Reshaping a minibinder against a DinB-like protein

The surface this binder covers is mostly helical, with a short strand and some loops alongside. It belongs to a DinB-like domain-containing protein from Bacillales, and the 64-residue minibinder meets it with five strands and a tail. Every structure and binding effect here comes from computation, not measurement.

Target: MSSAILSSGKTIRSVLLHRAQMIPEELYDVQPAAFNNTIKWNLGHIAVVQNSILALCSLDVIELPESYESLFNMGTKPADWTITPPTKDELLAVLAEQLNKLSELSPESLEGALPKPIEMGPMRFETVAELCNFAFIHEAMHAGTISSLVKVINHNA

Starting binder: SYVKVTFPYGDGLAEVYNFFEGEKLKKLEFYDANGNLFVKMTFYDDDDDLDIEIEIYDVFADNQ

This is the structural model for those sequences.
Amino acid sequence: MSSAILSSGKTIRSVLLHRAQMIPEELYDVQPAAFNNTIKWNLGHIAVVQNSILALCSLDVIELPESYESLFNMGTKPADWTITPPTKDELLAVLAEQLNKLSELSPESLEGALPKPIEMGPMRFETVAELCNFAFIHEAMHAGTISSLVKVINHNA
Amino acid sequence: SYVKVTFPYGDGLAEVYNFFEGEKLKKLEFYDANGNLFVKMTFYDDDDDLDIEIEIYDVFADNQ
Repeated sequence: MSSAILSSGKTIRSVLLHRAQMIPEELYDVQPAAFNNTIKWNLGHIAVVQNSILALCSLDVIELPESYESLFNMGTKPADWTITPPTKDELLAVLAEQLNKLSELSPESLEGALPKPIEMGPMRFETVAELCNFAFIHEAMHAGTISSLVKVINHNA
Repeated sequence: SYVKVTFPYGDGLAEVYNFFEGEKLKKLEFYDANGNLFVKMTFYDDDDDLDIEIEIYDVFADNQ
């Protein structure tokens, strides 16, 4: 189970990075009318939320740039930004570094109980494996939003 | 083959399916406790394109 979950997380991030590389930087800040965010926000949000979840699991995390929390944490949006967001290359470098950290984890590090149970809306997590698997599902949700953004942006062009 | 992860969701259990061909992840599915599919992510090898299918997704969850 832990080996499969970790393999899923690495695969999802690898595909995210590949697709994000193919998206021109000029599209990263485009916000179609039907959306509350942008490609850039979704990428930064993936980085912030994974770091937060892995820290709750007592797993090794990277140090994110200090601005990332105020730009990308849960409940933020591009329309409210007051500081300069990172470039495409800066974001992708952070996301790639997180993949390197994931790749250093052993499956055994995902075994066992969380330090304390974690509740997120209707969801309750009691094990490291459960919460880590959700971090990867959350990334997949936002990767889906990025795909939808690209489709709408390209349709309107 | 698949690996299923379950966890409490309201008064029931959510289910996550991780589908593999060998060691390669081919599909990911997340169901809420009522059996509603929230996330479906399918991986296609041939074009290096990620085809992500989200059949039921709350727009308000986009900034969560």

The binder's first strand makes backbone hydrogen bonds with target Arg124, its other strands cover helical residues such as Ile137 and Met141, and its tail reaches target Trp41. This is our first reference, meaning the best design so far.

Suppose someone swaps in F7V and D62A. Would that be an upgrade for binding?

Result: No, a large predicted downgrade, with no reliable placement on the target. Binder Phe7 lies against target Met123, Phe125 and Glu130, whereas binder Asp62 has no steady partner. Losing the ring is the likelier cause, though the swaps are not separated.

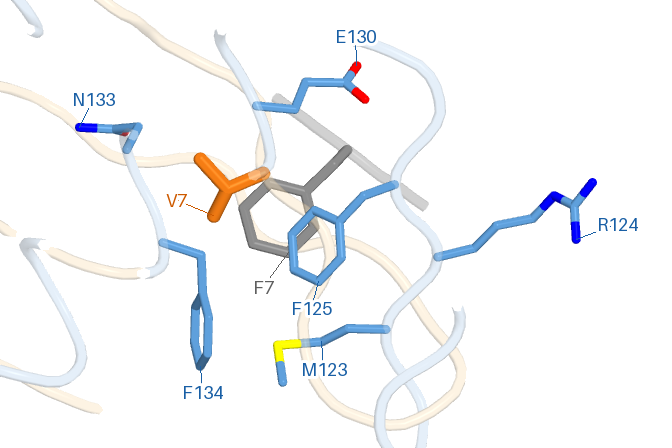
F7V near target Met123, Phe125 and Glu130, with the old side chain gray, the new one orange and target residues blue. The close-ups each come from a single predicted structure, whose polar contacts are dashed; only those that persist from model to model count as bonds in the text.

Claim: a design with N18Y and I54M binds about as well as the reference. True or false?

Result: False; it is predicted to bind better and becomes the reference. On the binder's second strand, Asn18 hydrogen-bonds to target Ser8; tyrosine instead touches target Ser8, Asn133 and Ile137 and hydrogen-bonds to Asn133. On the fifth strand, methionine keeps target Gly144 and adds Ala143. Longer reach may help at either position.

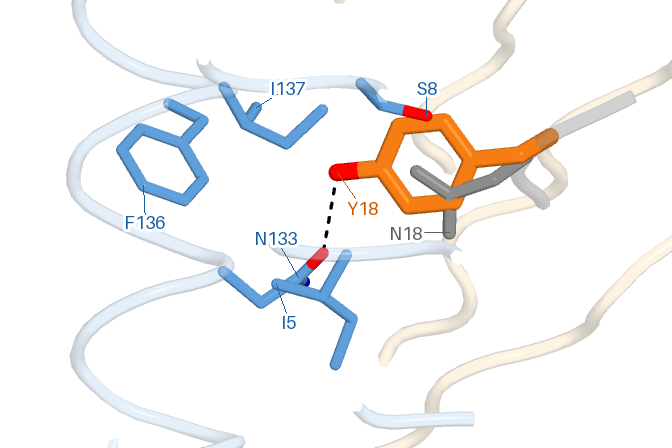
N18Y near target Ser8, Asn133 and Ile137.

Is it true that K4F, F7R, M54Y and N63V would leave binding unaffected?

Result: No, predicted binding drops sharply, and the docking becomes uncertain. Arginine brings charge beside target Met123 and Phe125, tyrosine may crowd target Gly144, and valine cannot make the side-chain hydrogen bonds of binder Asn63. Any could be responsible.

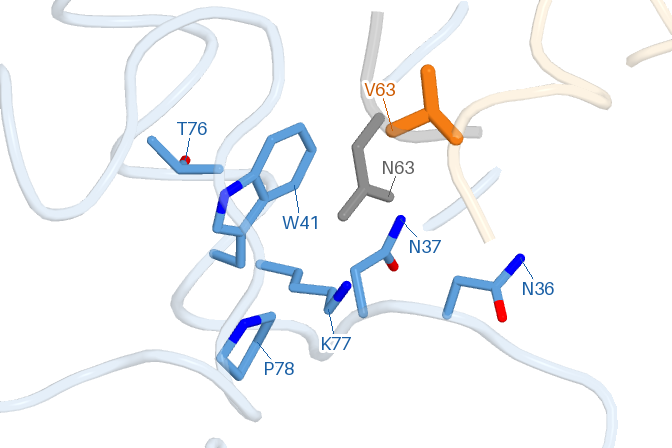
N63V near target Asn36, Asn37, Trp41 and Thr76.

Before L50S goes on the order sheet, does it hurt binding?

Result: Yes, modelled binding suffers badly, and no convincing complex forms. Binder Leu50, in a loop, rests on target Val15. Small, polar serine presumably gives up a hydrophobic contact that this particular reference needs.

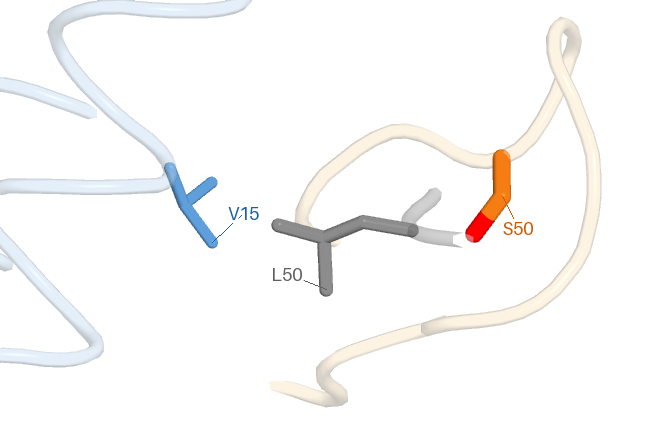
L50S beside target Val15.

Suppose we try V3F and D62N. An upgrade?

Result: No, a steep computed downgrade, leaving the binder's position unresolved. Binder Val3 fits against target Met1 and Ala4, where a ring may be too bulky. Binder Asp62 hydrogen-bonds to target Asn36 in this reference, so neutralizing it could also matter.

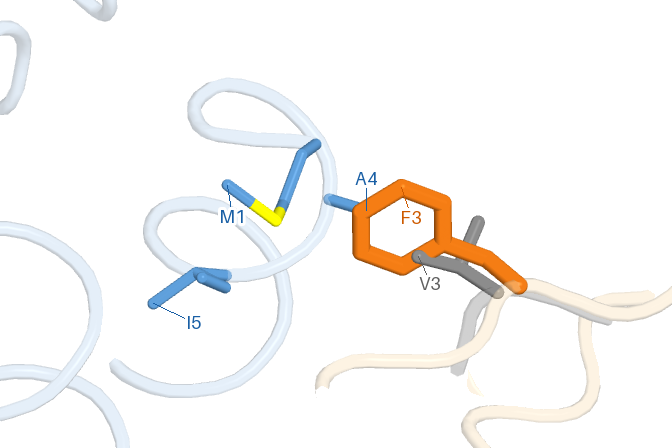
V3F near target Met1, Ala4 and Ile5.

Claim: L28W, I52P, I56L and N63V together leave binding about equal. True or false?

Result: False; predicted binding is far worse, without a dependable fit. Tryptophan may overfill the space by target Ile12 and Ala140, and proline, opposite target Val15 and Arg19, may disrupt the binder's fifth strand. The other swaps reshape a contact with target Met141 and remove the tail's Asn63 amide.

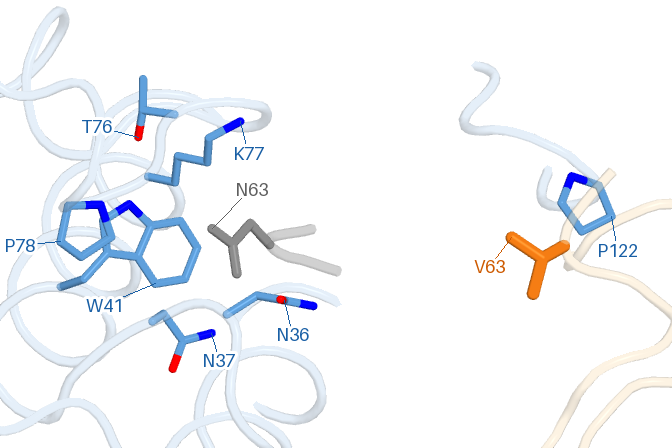
N63V near target Asn37, Trp41 and Thr76.

Would P8V, Y9A, F60V and Q64M leave binding unaffected?

Result: No, expected binding falls a long way, and the new contacts cannot be trusted. Binder Pro8 and Tyr9 lie along target Pro122 to Arg124, binder Phe60 touches target Met141, and the backbone of binder Gln64 bonds to target His45 and His138. Removing two rings plausibly costs buried surface.

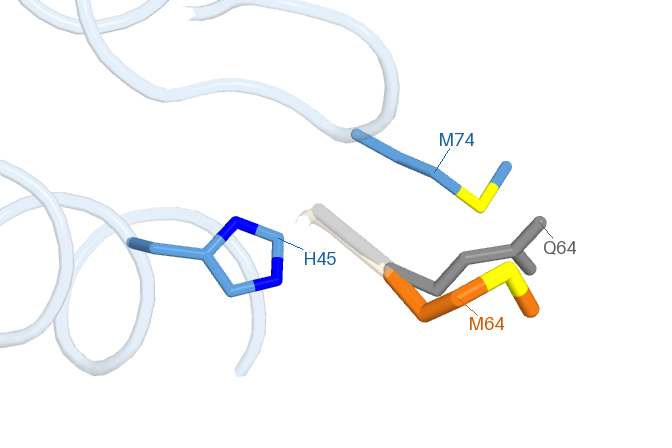
Q64M near target His45 and Met74.

Before we order F30N with F43N, does the pair hurt binding?

Result: Yes, severely in the prediction, which finds no settled arrangement. Binder Phe30 covers target Ile137 and Met141, and binder Phe43 covers target Val15. Polar amides on these strands probably make poor partners for such oily side chains.

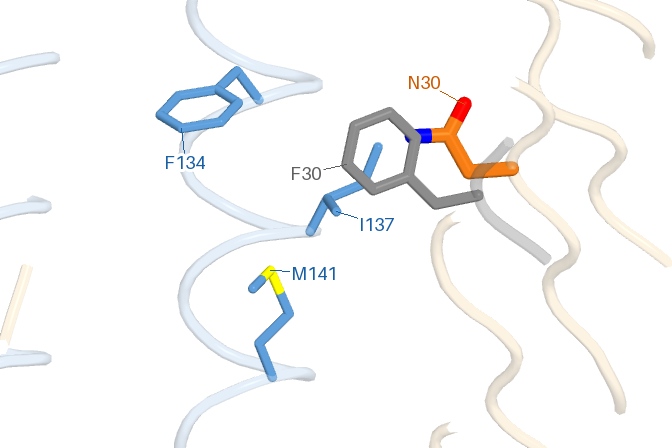
F30N near target Phe134, Ile137 and Met141.

Suppose Y9T, F20R, F43L and N63F go in together. Is that an upgrade?

Result: No, a large predicted downgrade, with no clear binding mode. The binder's rings facing target Met123, Ala4 and Val15 all disappear, along with the tail amide that bonds to target Asn37. No single swap can take the blame.

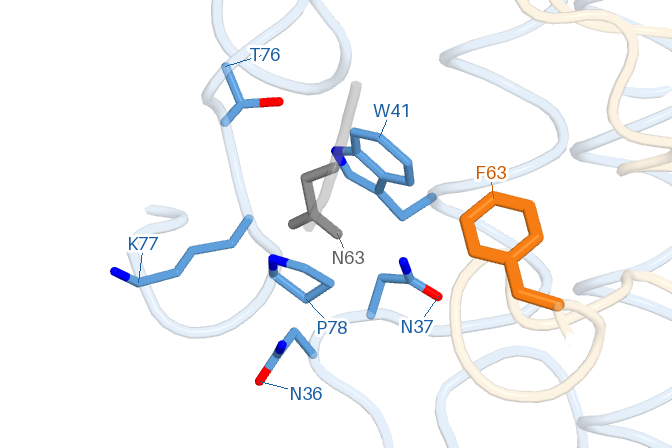
N63F near target Asn37, Trp41 and Thr76.

Claim: a design with P8R, D45Y, L50S and N63F roughly matches the reference. True or false?

Result: False; modelled binding improves, and this becomes the reference. The binder's tail relocates: Phe63 trades the polar network around target Asn37 for nonpolar Phe134 and Met141, and its backbone bonds to target His142. Binder Arg8 keeps the backbone pairing with target Arg124, binder Tyr45 grazes target Thr11, and binder Ser50 lets go of target Val15. Both L50S and N63F appear in earlier losing designs, so the accompanying swaps evidently matter.

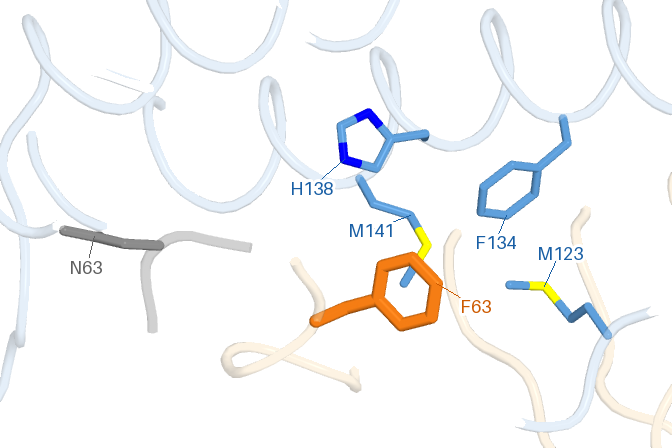
N63F near target Phe134, His138 and Met141.

Is it true that Y18F and V39I would leave binding unaffected?

Result: No, computed binding drops greatly. Binder Phe18 still touches target Ser8 and Asn133 but lacks the hydroxyl that bonds to Asn133. Binder Ile39 keeps target Met141, while binder Phe30 loses it and binder Met54 loses a backbone bond to target Arg19. The missing hydroxyl is a reasonable suspect, as is crowding by isoleucine.

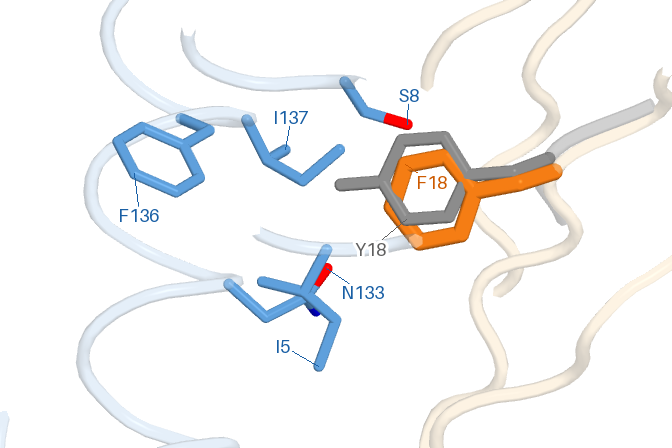
Y18F near target Ser8 and Asn133.

Before V5A, Y18N, I52L and M54I are ordered, do they hurt binding?

Result: Yes, predicted binding suffers heavily, and the binder finds no definite seat. Two swaps undo the earlier gain at binder positions 18 and 54. Alanine also offers less to target Met1, Ile5 and Asn133, and leucine changes the shape facing target Val15.

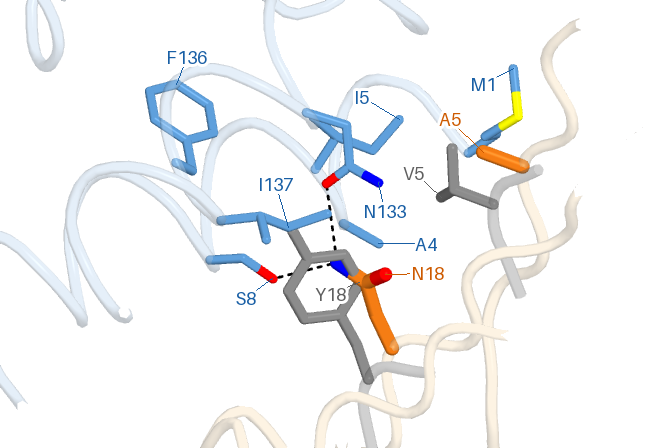
Y18N and V5A near target Met1, Ile5, Ser8 and Asn133.

Suppose the only swap is L28I. An upgrade?

Result: Yes, a predicted upgrade, and the new reference. On the binder's third strand, Leu28 presses against target Ile12, Ile137 and Ala140, which isoleucine only brushes. Binder Met41, Phe43 and Tyr45 gain target Met141, Ile12 and Thr11 respectively, although binder Phe30 and Phe43 shed other contacts. Isoleucine suits strands and may let its neighbors settle better.

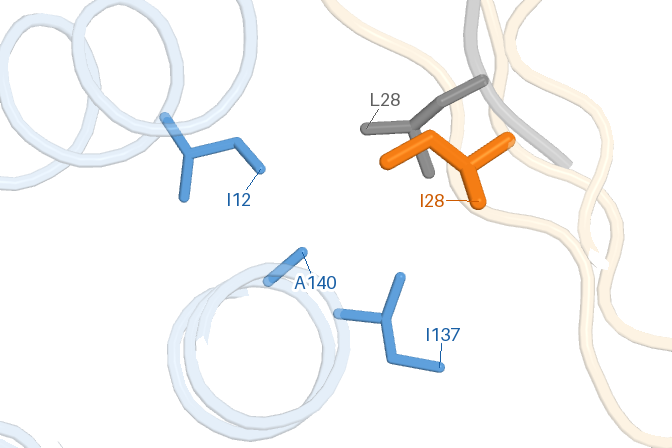
L28I near target Ile12, Ile137 and Ala140.

Claim: with F19Y and F60D, binding stays about equal. True or false?

Result: False; it is expected to be worse. Binder position 19 has no steady target contact either way, and aspartate loses only binder Phe60's faint touch on target Met123. The contacts do not explain this decline well.

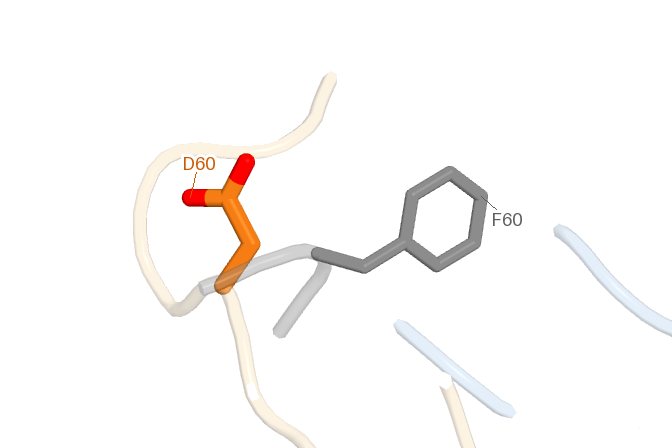
F60D, with no target residue close enough to be drawn.

Would F30L and M41L leave binding unaffected?

Result: Yes, essentially unaffected in the prediction, so the reference stays. Binder Leu30 no longer reaches target Ile137, while binder Leu41 keeps methionine's contacts with target Ala140 and Met141. These strand positions seem to tolerate a change that stays hydrophobic.

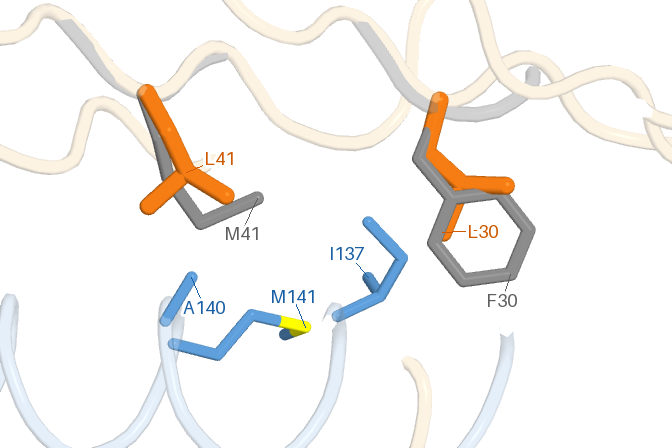
M41L and F30L near target Ile137, Ala140 and Met141.

Before Y9L goes on the order sheet, does it hurt binding?

Result: Yes, modelled binding suffers. Binder Tyr9 spans target Pro122 and Met123, but leucine reaches only Pro122. Other contacts shift both ways, so the ring's breadth is a likely explanation, though perhaps not the whole one.

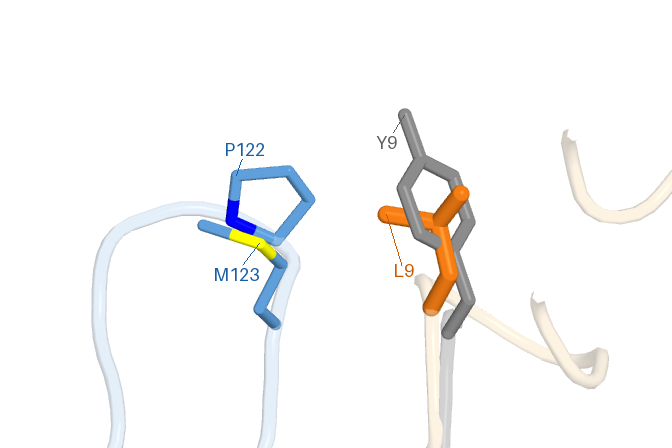
Y9L beside target Pro122 and Met123.

The best design overall carries P8R, N18Y, L28I, D45Y, L50S, I54M and N63F. It is predicted to bind far better than the start, with a confidently modelled interface.

Final binder: SYVKVTFRYGDGLAEVYYFFEGEKLKKIEFYDANGNLFVKMTFYYDDDDSDIEMEIYDVFADFQ

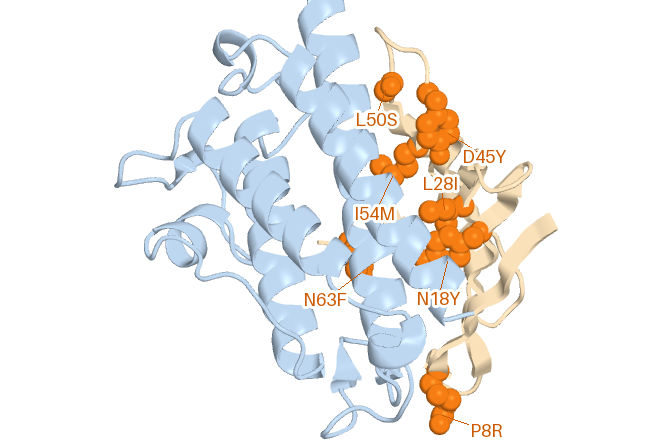
The final complex, with the target pale blue, the binder pale orange and side chains that differ from the start as orange spheres.

What does this target want? Along its strand, the predictions favor backbone pairing, with aromatic rings at binder positions 7 and 9 over target Met123. Across its helices, they favor binder Tyr18 bonding to target Asn133, together with Met54, Ile28 and hydrophobic side chains at binder positions 30, 41 and 43. They also favor binder Phe63 against target Phe134 and Met141, in the company of binder Arg8, Tyr45 and Ser50. In the final model that serine bonds to target His18, and binder Asp51 and Glu53 form salt bridges with target Arg19 and Lys151, though no swap tests those bridges.

The predictions disfavor designs that put polar or charged groups on the hydrophobic face, bulky rings at binder positions 3 or 28, or proline in the fifth strand. Those warnings come from combined swaps; the cleanest evidence supports isoleucine over leucine at binder position 28 and tyrosine over leucine at position 9.